Side-chain swaps in a nanobody against SdhE

The surface that the starting nanobody covers on SdhE, an FAD assembly factor from Alphaproteobacteria, is mostly helical. It combines a patch of hydrophobic side chains with a polar edge bearing acidic residues. Every structure and outcome here is computed, so a prediction rather than an assay settles each comparison.

Target sequence: MTDLTPLTEIETLKKAIRYRAEHRGTKEADWLIGGFIRSHISDFSNEEIHHLKSLVDLDDESFFKQVDSPQKPYLMLIQLFKTYKDSL

Starting nanobody: QVQLVETGGGLVQAGGSLRLSCAASGSVSSILKVGWFRQAPGKEREFVATINSFFGSTYYADSVKGRFTISRDNGKNMVYLQMHSLKPEDTAIYYCAARHVGYTGSPDRYQYWGQGTQVTVSS

The predicted pose of the binder on its target:
């Protein structure tokens, strides 16, 4: 356990992640990215939550660029997202 | 579909060690988490440990922290529970369980369960 972020800050980040993921501006993106976050938000450690926040804060063009050509620190997050997308 | 098979259970003296193995087959590339659970006679099944297949992060029940270690073999679809400093209260049937990416049940629910392996710790 290397991330000492306070619990209240983590819960605030999770709420922001959920809101951002569900309000992308198109029905398809809201459903896909929002669904991913709704399904898995409780499955991430505090360190992963910080990376997830920066990933979902990207605009849609930049987000889907990461999906197509993932870079650190998003490699495993994108692999999980693609696995989620394939499970639909 | 995922099939899980536990091995490595047995009889051991208090203070001893055992290593349990969980072999996964079927749709294994979509597994998000693998967990170990245990159930003693007359008790409810309880969480022991879990490992995330994507990030490798681990979590343990307080009762086993410092004594048990969960790990995985990336190439063999195997998850292990290394148990040290065993106590009579660790006596239980130990179950391996798995949860797929995209499963929408409660965060603490698992979709696939093995048949279990008996661990008996004598005093």

Residues are numbered sequentially along each chain, not by an antibody scheme. At the start, the binder's CDR1 sets Leu32 and Lys33 against target Asp43, with Lys33 forming a salt bridge. In CDR2, Phe54 covers target Met76, Gln79, Leu80 and Thr83, while Phe55 lies against Phe44, Glu48, Met76, Leu77 and Leu80. In CDR3, Val101 meets target His40, Leu80, Thr83 and Tyr84, and the backbone of Gly102 hydrogen-bonds to His40. Each variant is built on the working design, the best so far, and compared with it. Swaps are always in the binder.

Variant 1. Phe54Tyr in CDR2, together with Gly102Asp in CDR3, is predicted to impair binding severely. The model cannot place the variant reliably, so there are no new contacts to read. Tyrosine adds a hydroxyl to the ring covering target Met76 and Leu80, and aspartate adds bulk and charge where glycine bonds to target His40. Either could be responsible, and both are dropped.

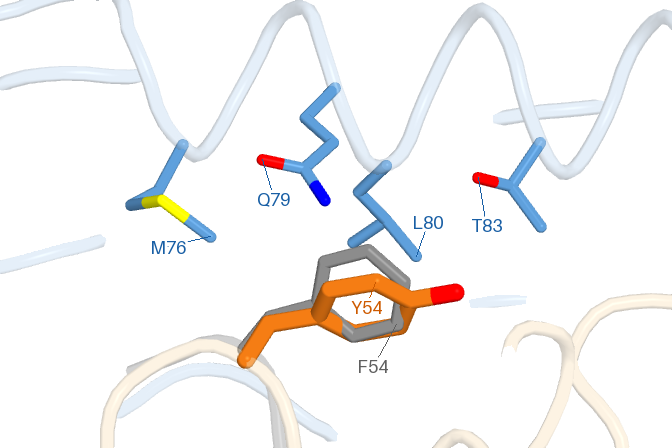
Phe54Tyr near target Met76, Gln79, Leu80 and Thr83, with the variant laid onto the earlier pose; in the close-ups the old side chain is gray, the new one orange and target residues blue. Dashes in these pictures mark polar contacts in a single prediction; only those that persist from model to model count as bonds in the text.

Variant 2. With Phe54Leu alone, the modelled interaction gets much weaker. Phenylalanine spans target Met76, Gln79, Leu80 and Thr83, whereas the leucine variant has no dependable binding geometry. Leucine is also hydrophobic, which suggests that this stretch of helix needs the breadth of a flat ring as well. Phe54 stays.

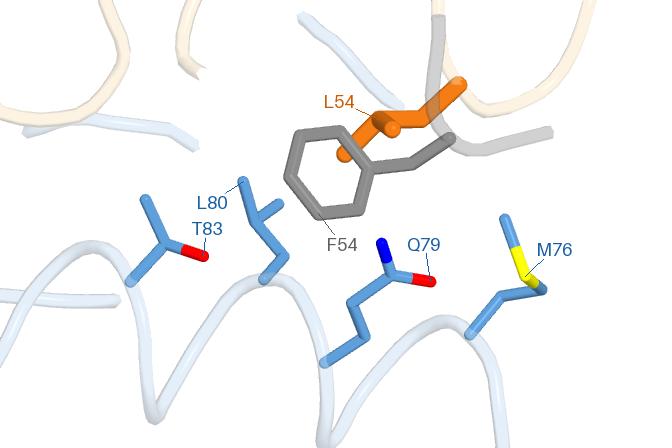
Phe54Leu beside target Met76, Gln79, Leu80 and Thr83.

Variant 3. Leu32Lys in CDR1 is expected to reduce affinity sharply. Leucine rests against target Asp43, so a positive charge might seem a natural partner, yet the model finds no convincing complex. Binder Lys33 already pairs with that aspartate, and a second charge beside it may be hard to bury. Leucine is retained.

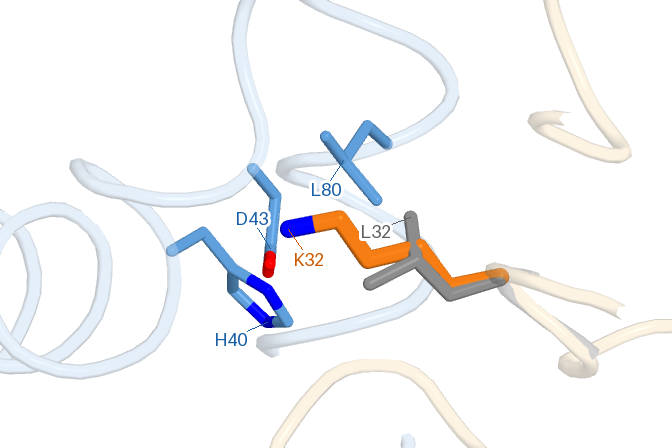
Leu32Lys near target His40, Asp43 and Leu80, with the variant laid onto the earlier pose.

Variant 4. Leu32Val is predicted to impair binding, though less than lysine does. The placement is again uncertain, leaving nothing to compare with leucine's contact with target Asp43. Valine keeps the nonpolar character but is shorter and branches next to the backbone, so it may lack the reach to fill this space. The working design is unchanged.

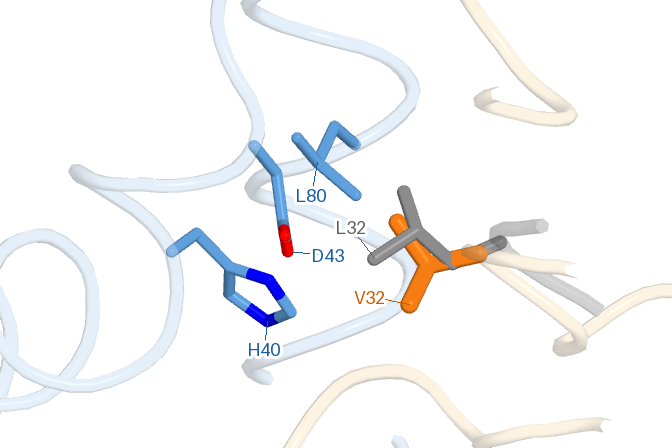
Leu32Val beside target His40, Asp43 and Leu80.

Variant 5. When Leu32Met and Lys33His are made together in CDR1, the modelled interaction gets far weaker. Both original residues touch target Asp43, and no trustworthy arrangement emerges for their replacements. Histidine is shorter than lysine and mostly neutral, so loss of the salt bridge is a plausible cause, but this pair cannot separate the two effects. Neither swap is kept.

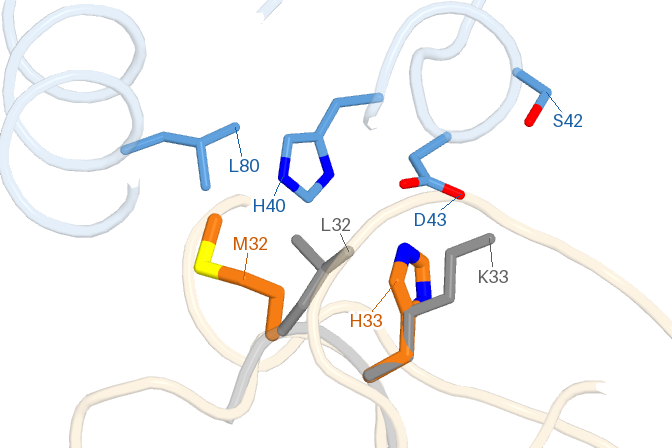
Leu32Met and Lys33His near target His40, Ser42, Asp43 and Leu80, with the variant laid onto the earlier pose.

Variant 6. Gly102Ile in CDR3 is expected to reduce affinity. Isoleucine reaches target Tyr84, Ser87 and Leu88, but the backbone hydrogen bond to His40 disappears, and binder Val101 loses touch with His40 and Tyr84. Elsewhere, binder Ser30 gains a hydrogen bond to target Ser87, Arg99 gains one to the backbone of Ser39, and Leu32 meets His40. These additions apparently do not repay the disturbed fit of the loop, and Gly102 remains.

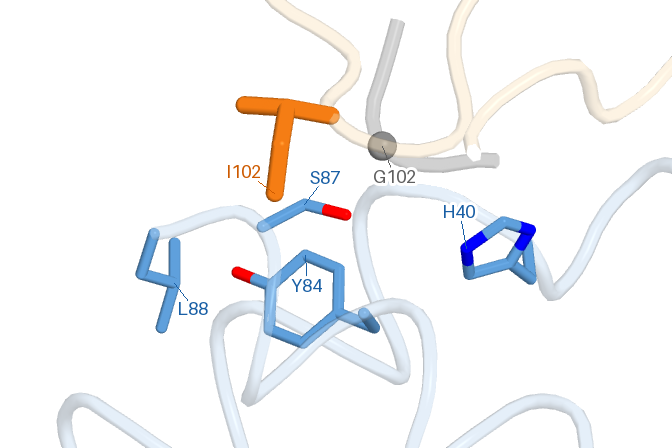
Gly102Ile among target His40, Tyr84, Ser87 and Leu88.

Variant 7. Tyr103Pro in CDR3 is predicted to improve binding. Tyrosine makes no lasting contact with the target, while proline settles against Tyr84 and the terminal Leu88. Binder Arg99 also gains a salt bridge to target Asp43. Proline's compact nonpolar ring suits these hydrophobic partners, and its restricted backbone may help hold the loop in a useful shape. This variant becomes the working design.

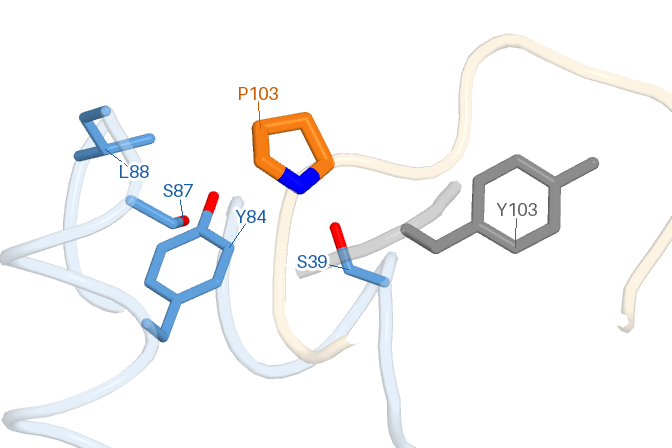
Tyr103Pro near target Ser39, Tyr84, Ser87 and Leu88, with the old binder laid onto the new pose.

Variant 8. Thr104Gly in CDR3 leaves predicted binding essentially unchanged. Threonine only grazes target Ser39, whereas glycine forms a backbone hydrogen bond to it, and binder Pro107 comes to rest against target Ser42. The added flexibility of glycine may offset those gains, though the contacts do not show this. The working design keeps Thr104.

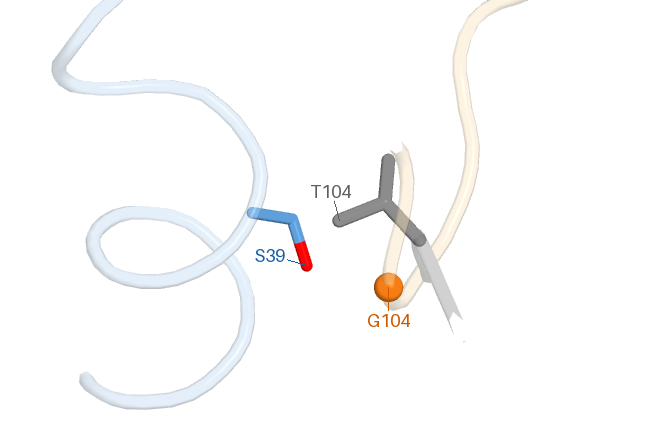
Thr104Gly beside target Ser39.

Variant 9. Combining Ser29Thr in CDR1 with Gly102Tyr in CDR3 is expected to reduce affinity greatly. Ser29 has only a glancing contact with target Thr83, Gly102 supplies the backbone bond to His40, and the variant cannot be positioned with confidence. Crowding by the tyrosine would be consistent with the isoleucine result, but an effect of Ser29Thr cannot be excluded. Both are discarded.

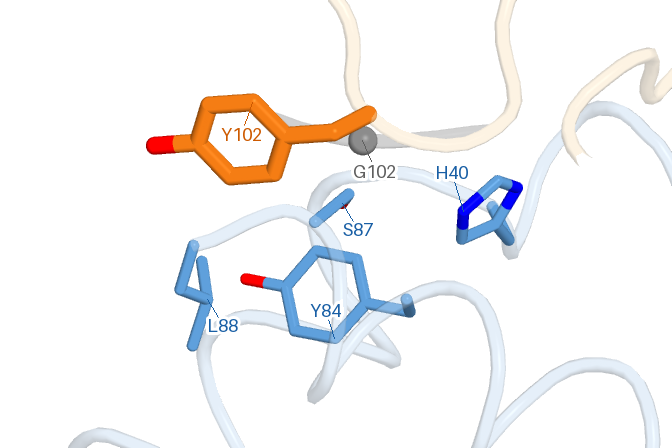
Gly102Tyr among target His40, Tyr84, Ser87 and Leu88.

Variant 10. With Leu32Met on its own, the modelled interaction gets stronger. Leucine in the working design touches target Asp43 and Leu80, and methionine keeps both while extending to His40. A long, flexible, uncharged chain seems to fit where valine and lysine do not. This casts suspicion on Lys33His in variant 5, although that variant also lacked Pro103. Met32 is carried forward.

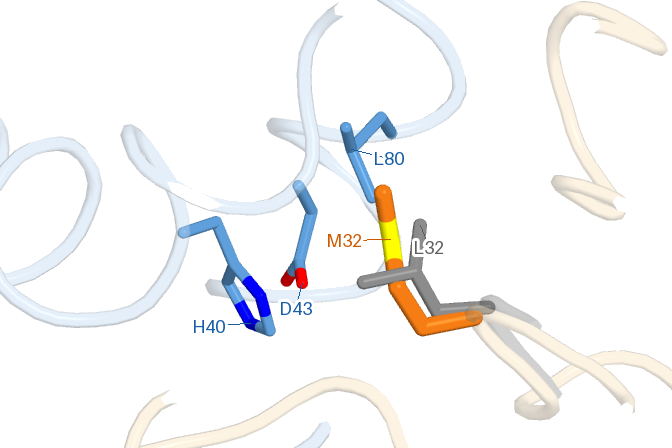
Leu32Met beside target His40, Asp43 and Leu80.

Variant 11. Phe55Ser in CDR2 is predicted to impair binding heavily. The phenyl ring nestles among target Phe44, Glu48, Met76, Leu77 and Leu80, and serine replaces all of that with a hydrogen bond to Glu48. A small polar group probably leaves the hydrophobic patch uncovered, a cost the new bond cannot meet. Phe55 stays.

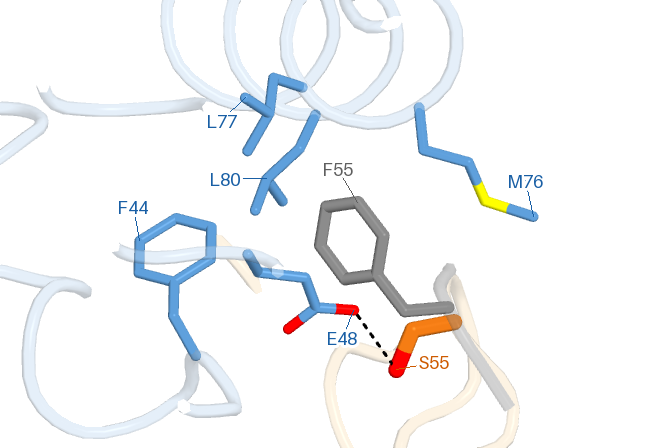
Phe55Ser among target Phe44, Glu48, Met76, Leu77 and Leu80.

Variant 12. Phe55Glu with Ser57Thr, both in CDR2, makes the modelled interaction much weaker. No reliable complex is predicted. Glutamate would bring a negative charge into the hydrophobic patch and close to target Glu48, while threonine might disturb the hydrogen bond that Ser57 makes to the same residue. The ring's removal could be enough, given variant 11, but the swaps are not separated and neither is adopted.

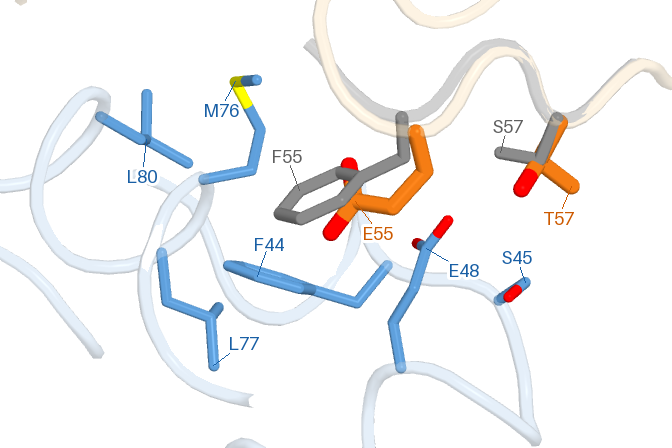
Phe55Glu and Ser57Thr near target Phe44, Glu48, Met76, Leu77 and Leu80, with the variant laid onto the earlier pose.

Variant 13. Phe55Val is expected to reduce affinity by a wide margin. The ring's contacts, from target Phe44 across to Leu80, give way to an uncertain placement. Valine is nonpolar but much smaller, so hydrophobicity without enough size appears insufficient here, as at binder position 54. The working design stands.

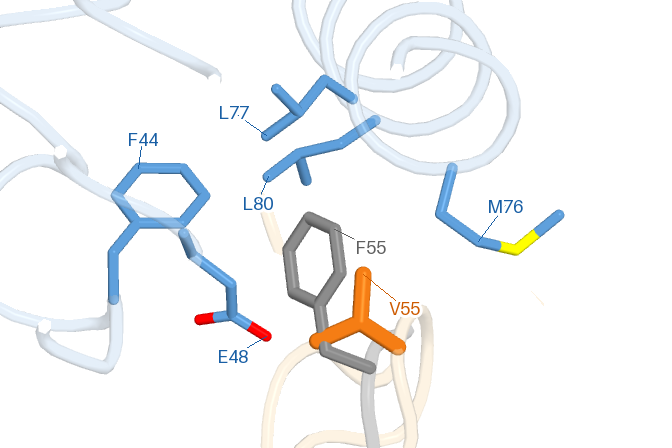
Phe55Val among target Phe44, Glu48, Met76, Leu77 and Leu80.

Variant 14. Pro107Gln in CDR3 has no appreciable effect on predicted binding. Proline just brushes target Ser42 and Asp43, and glutamine finds no steady partner. Binder Asp108 moves close to the like-charged target Asp43, without an evident net penalty. Position 107 seems peripheral, and proline is left in place.

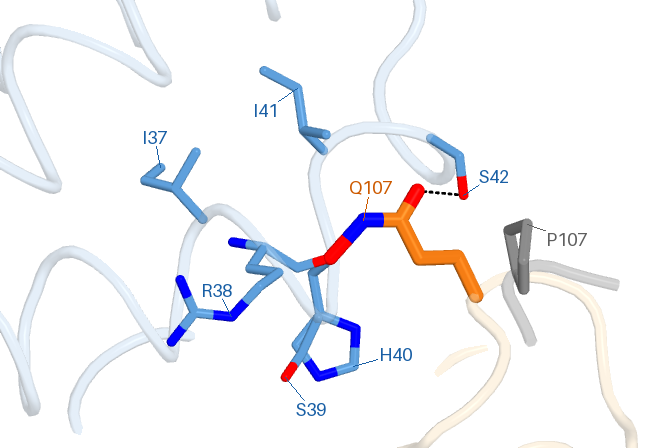
Pro107Gln near the target stretch from Ile37 to Ser42.

Variant 15. Ser30Arg in CDR1, paired with Arg99Lys in CDR3, is predicted to improve binding. Ser30 skims target Thr83, and arginine makes similarly light contact with Thr83 and Ser87. Lys99 preserves arginine's salt bridge to target Asp43 and its hydrogen bond to the Ser39 backbone, and also lies snugly against Asp43. Binder Thr104 now rests on Ser39 and bonds to it through its backbone. The slimmer lysine tip may let CDR3 sit closer, but neither swap is tested alone, so the credit is shared. Both enter the working design.

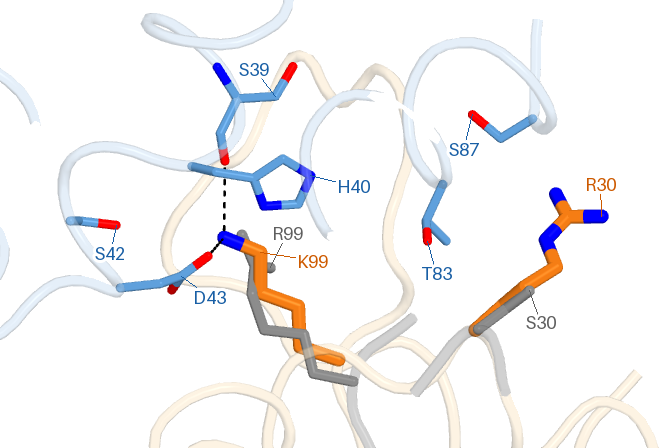
Arg99Lys and Ser30Arg with target Ser39, His40, Ser42, Asp43, Thr83 and Ser87.

Variant 16. With Phe55Tyr, the modelled interaction gets weaker. In the working design the ring contacts target Phe44, Glu48, Met76 and Leu77. Tyrosine loses Leu77, and neighbouring binder Phe54 loses target Thr83. Keeping an aromatic ring seems to limit the damage compared with serine or valine, but the hydroxyl may push both rings off their preferred seats. Phenylalanine is retained.

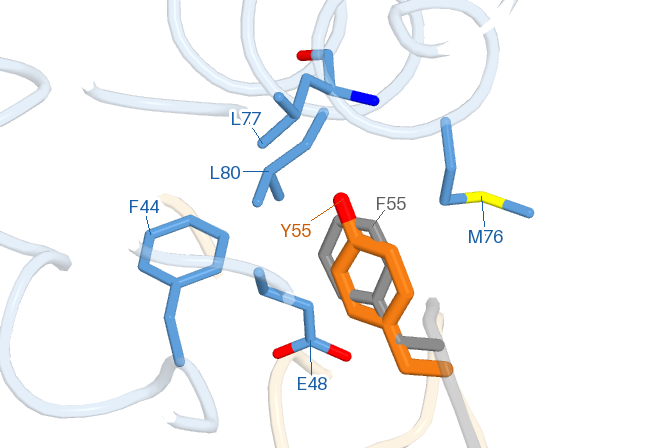
Phe55Tyr among target Phe44, Glu48, Met76, Leu77 and Leu80.

Variant 17. Val101Ile in CDR3 is expected to reduce affinity. Isoleucine touches the same target residues as valine: Leu80, Thr83 and Tyr84. Nearby, binder Phe55 gains target Leu80 while Phe54 loses Thr83. The extra carbon may nudge the CDR2 rings, although so modest a rearrangement does not clearly explain the loss. Val101 remains.

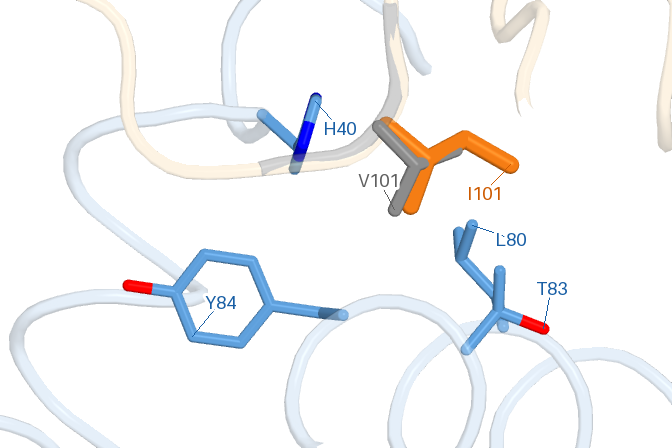
Val101Ile beside target His40, Leu80, Thr83 and Tyr84.

Variant 18. Val101Phe is predicted to impair binding drastically. Valine fits against target Leu80, Thr83 and Tyr84, but with phenylalanine the model no longer settles on a credible complex. The penalty grows from isoleucine to phenylalanine, suggesting a tight space that valine already fills. The swap is dropped.

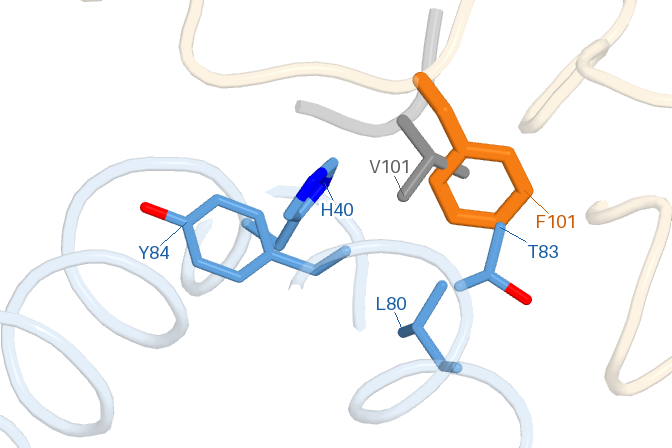
Val101Phe beside target His40, Leu80, Thr83 and Tyr84.

Variant 19. Asn52Tyr in CDR2 makes the modelled interaction far weaker. Asparagine hydrogen-bonds to the backbone of target Asp43, whereas tyrosine merely leans against that residue. Binder Lys33 also loses its close packing with Asp43, and Ser57 loses its hydrogen bond to target Glu48. The large ring probably disrupts a compact polar network, and Asn52 is kept.

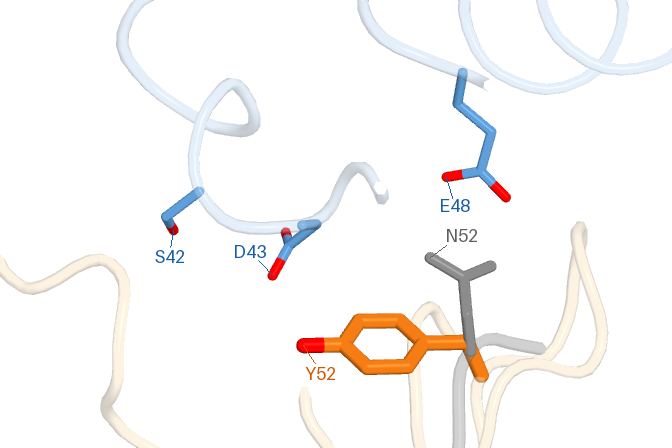
Asn52Tyr near target Ser42, Asp43 and Glu48.

The best design overall is variant 15, which carries Ser30Arg, Leu32Met, Arg99Lys and Tyr103Pro. It is predicted to bind far better than the starting nanobody, and its interface is modelled with confidence.

Final sequence: QVQLVETGGGLVQAGGSLRLSCAASGSVSRIMKVGWFRQAPGKEREFVATINSFFGSTYYADSVKGRFTISRDNGKNMVYLQMHSLKPEDTAIYYCAAKHVGPTGSPDRYQYWGQGTQVTVSS

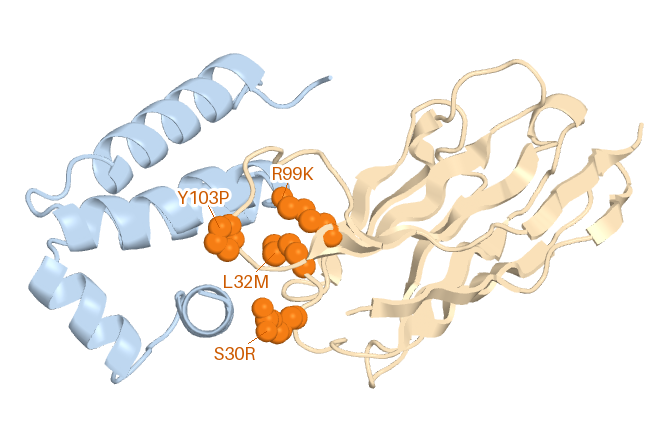
The whole final complex, with the target pale blue, the binder pale orange and the side chains that differ from the start shown as orange spheres.

On the hydrophobic part of this target, the predictions favor closely fitted nonpolar side chains. Binder Phe54 and Phe55 cover the patch around target Phe44, Met76, Leu77 and Leu80, and both are best left as phenylalanine. Position 101 calls for a small valine against target Leu80, Thr83 and Tyr84, and position 103 for proline against Tyr84 and Leu88. At position 32, flexible methionine links target His40, Asp43 and Leu80.

Along the polar edge, the predictions favor positive charges at binder positions 33 and 99, both paired with target Asp43, with Lys99 supported only in combination with Arg30. They also favor small residues that preserve hydrogen bonds: Asn52 to the target's Asp43 backbone, Ser57 to Glu48, and Gly102 through its own backbone to His40. Positions 104 and 107 tolerate the swaps tried. The changes to avoid are smaller or more polar residues at 54 and 55, added bulk at 52, 101 and 102, and a charged or shortened side chain at 32.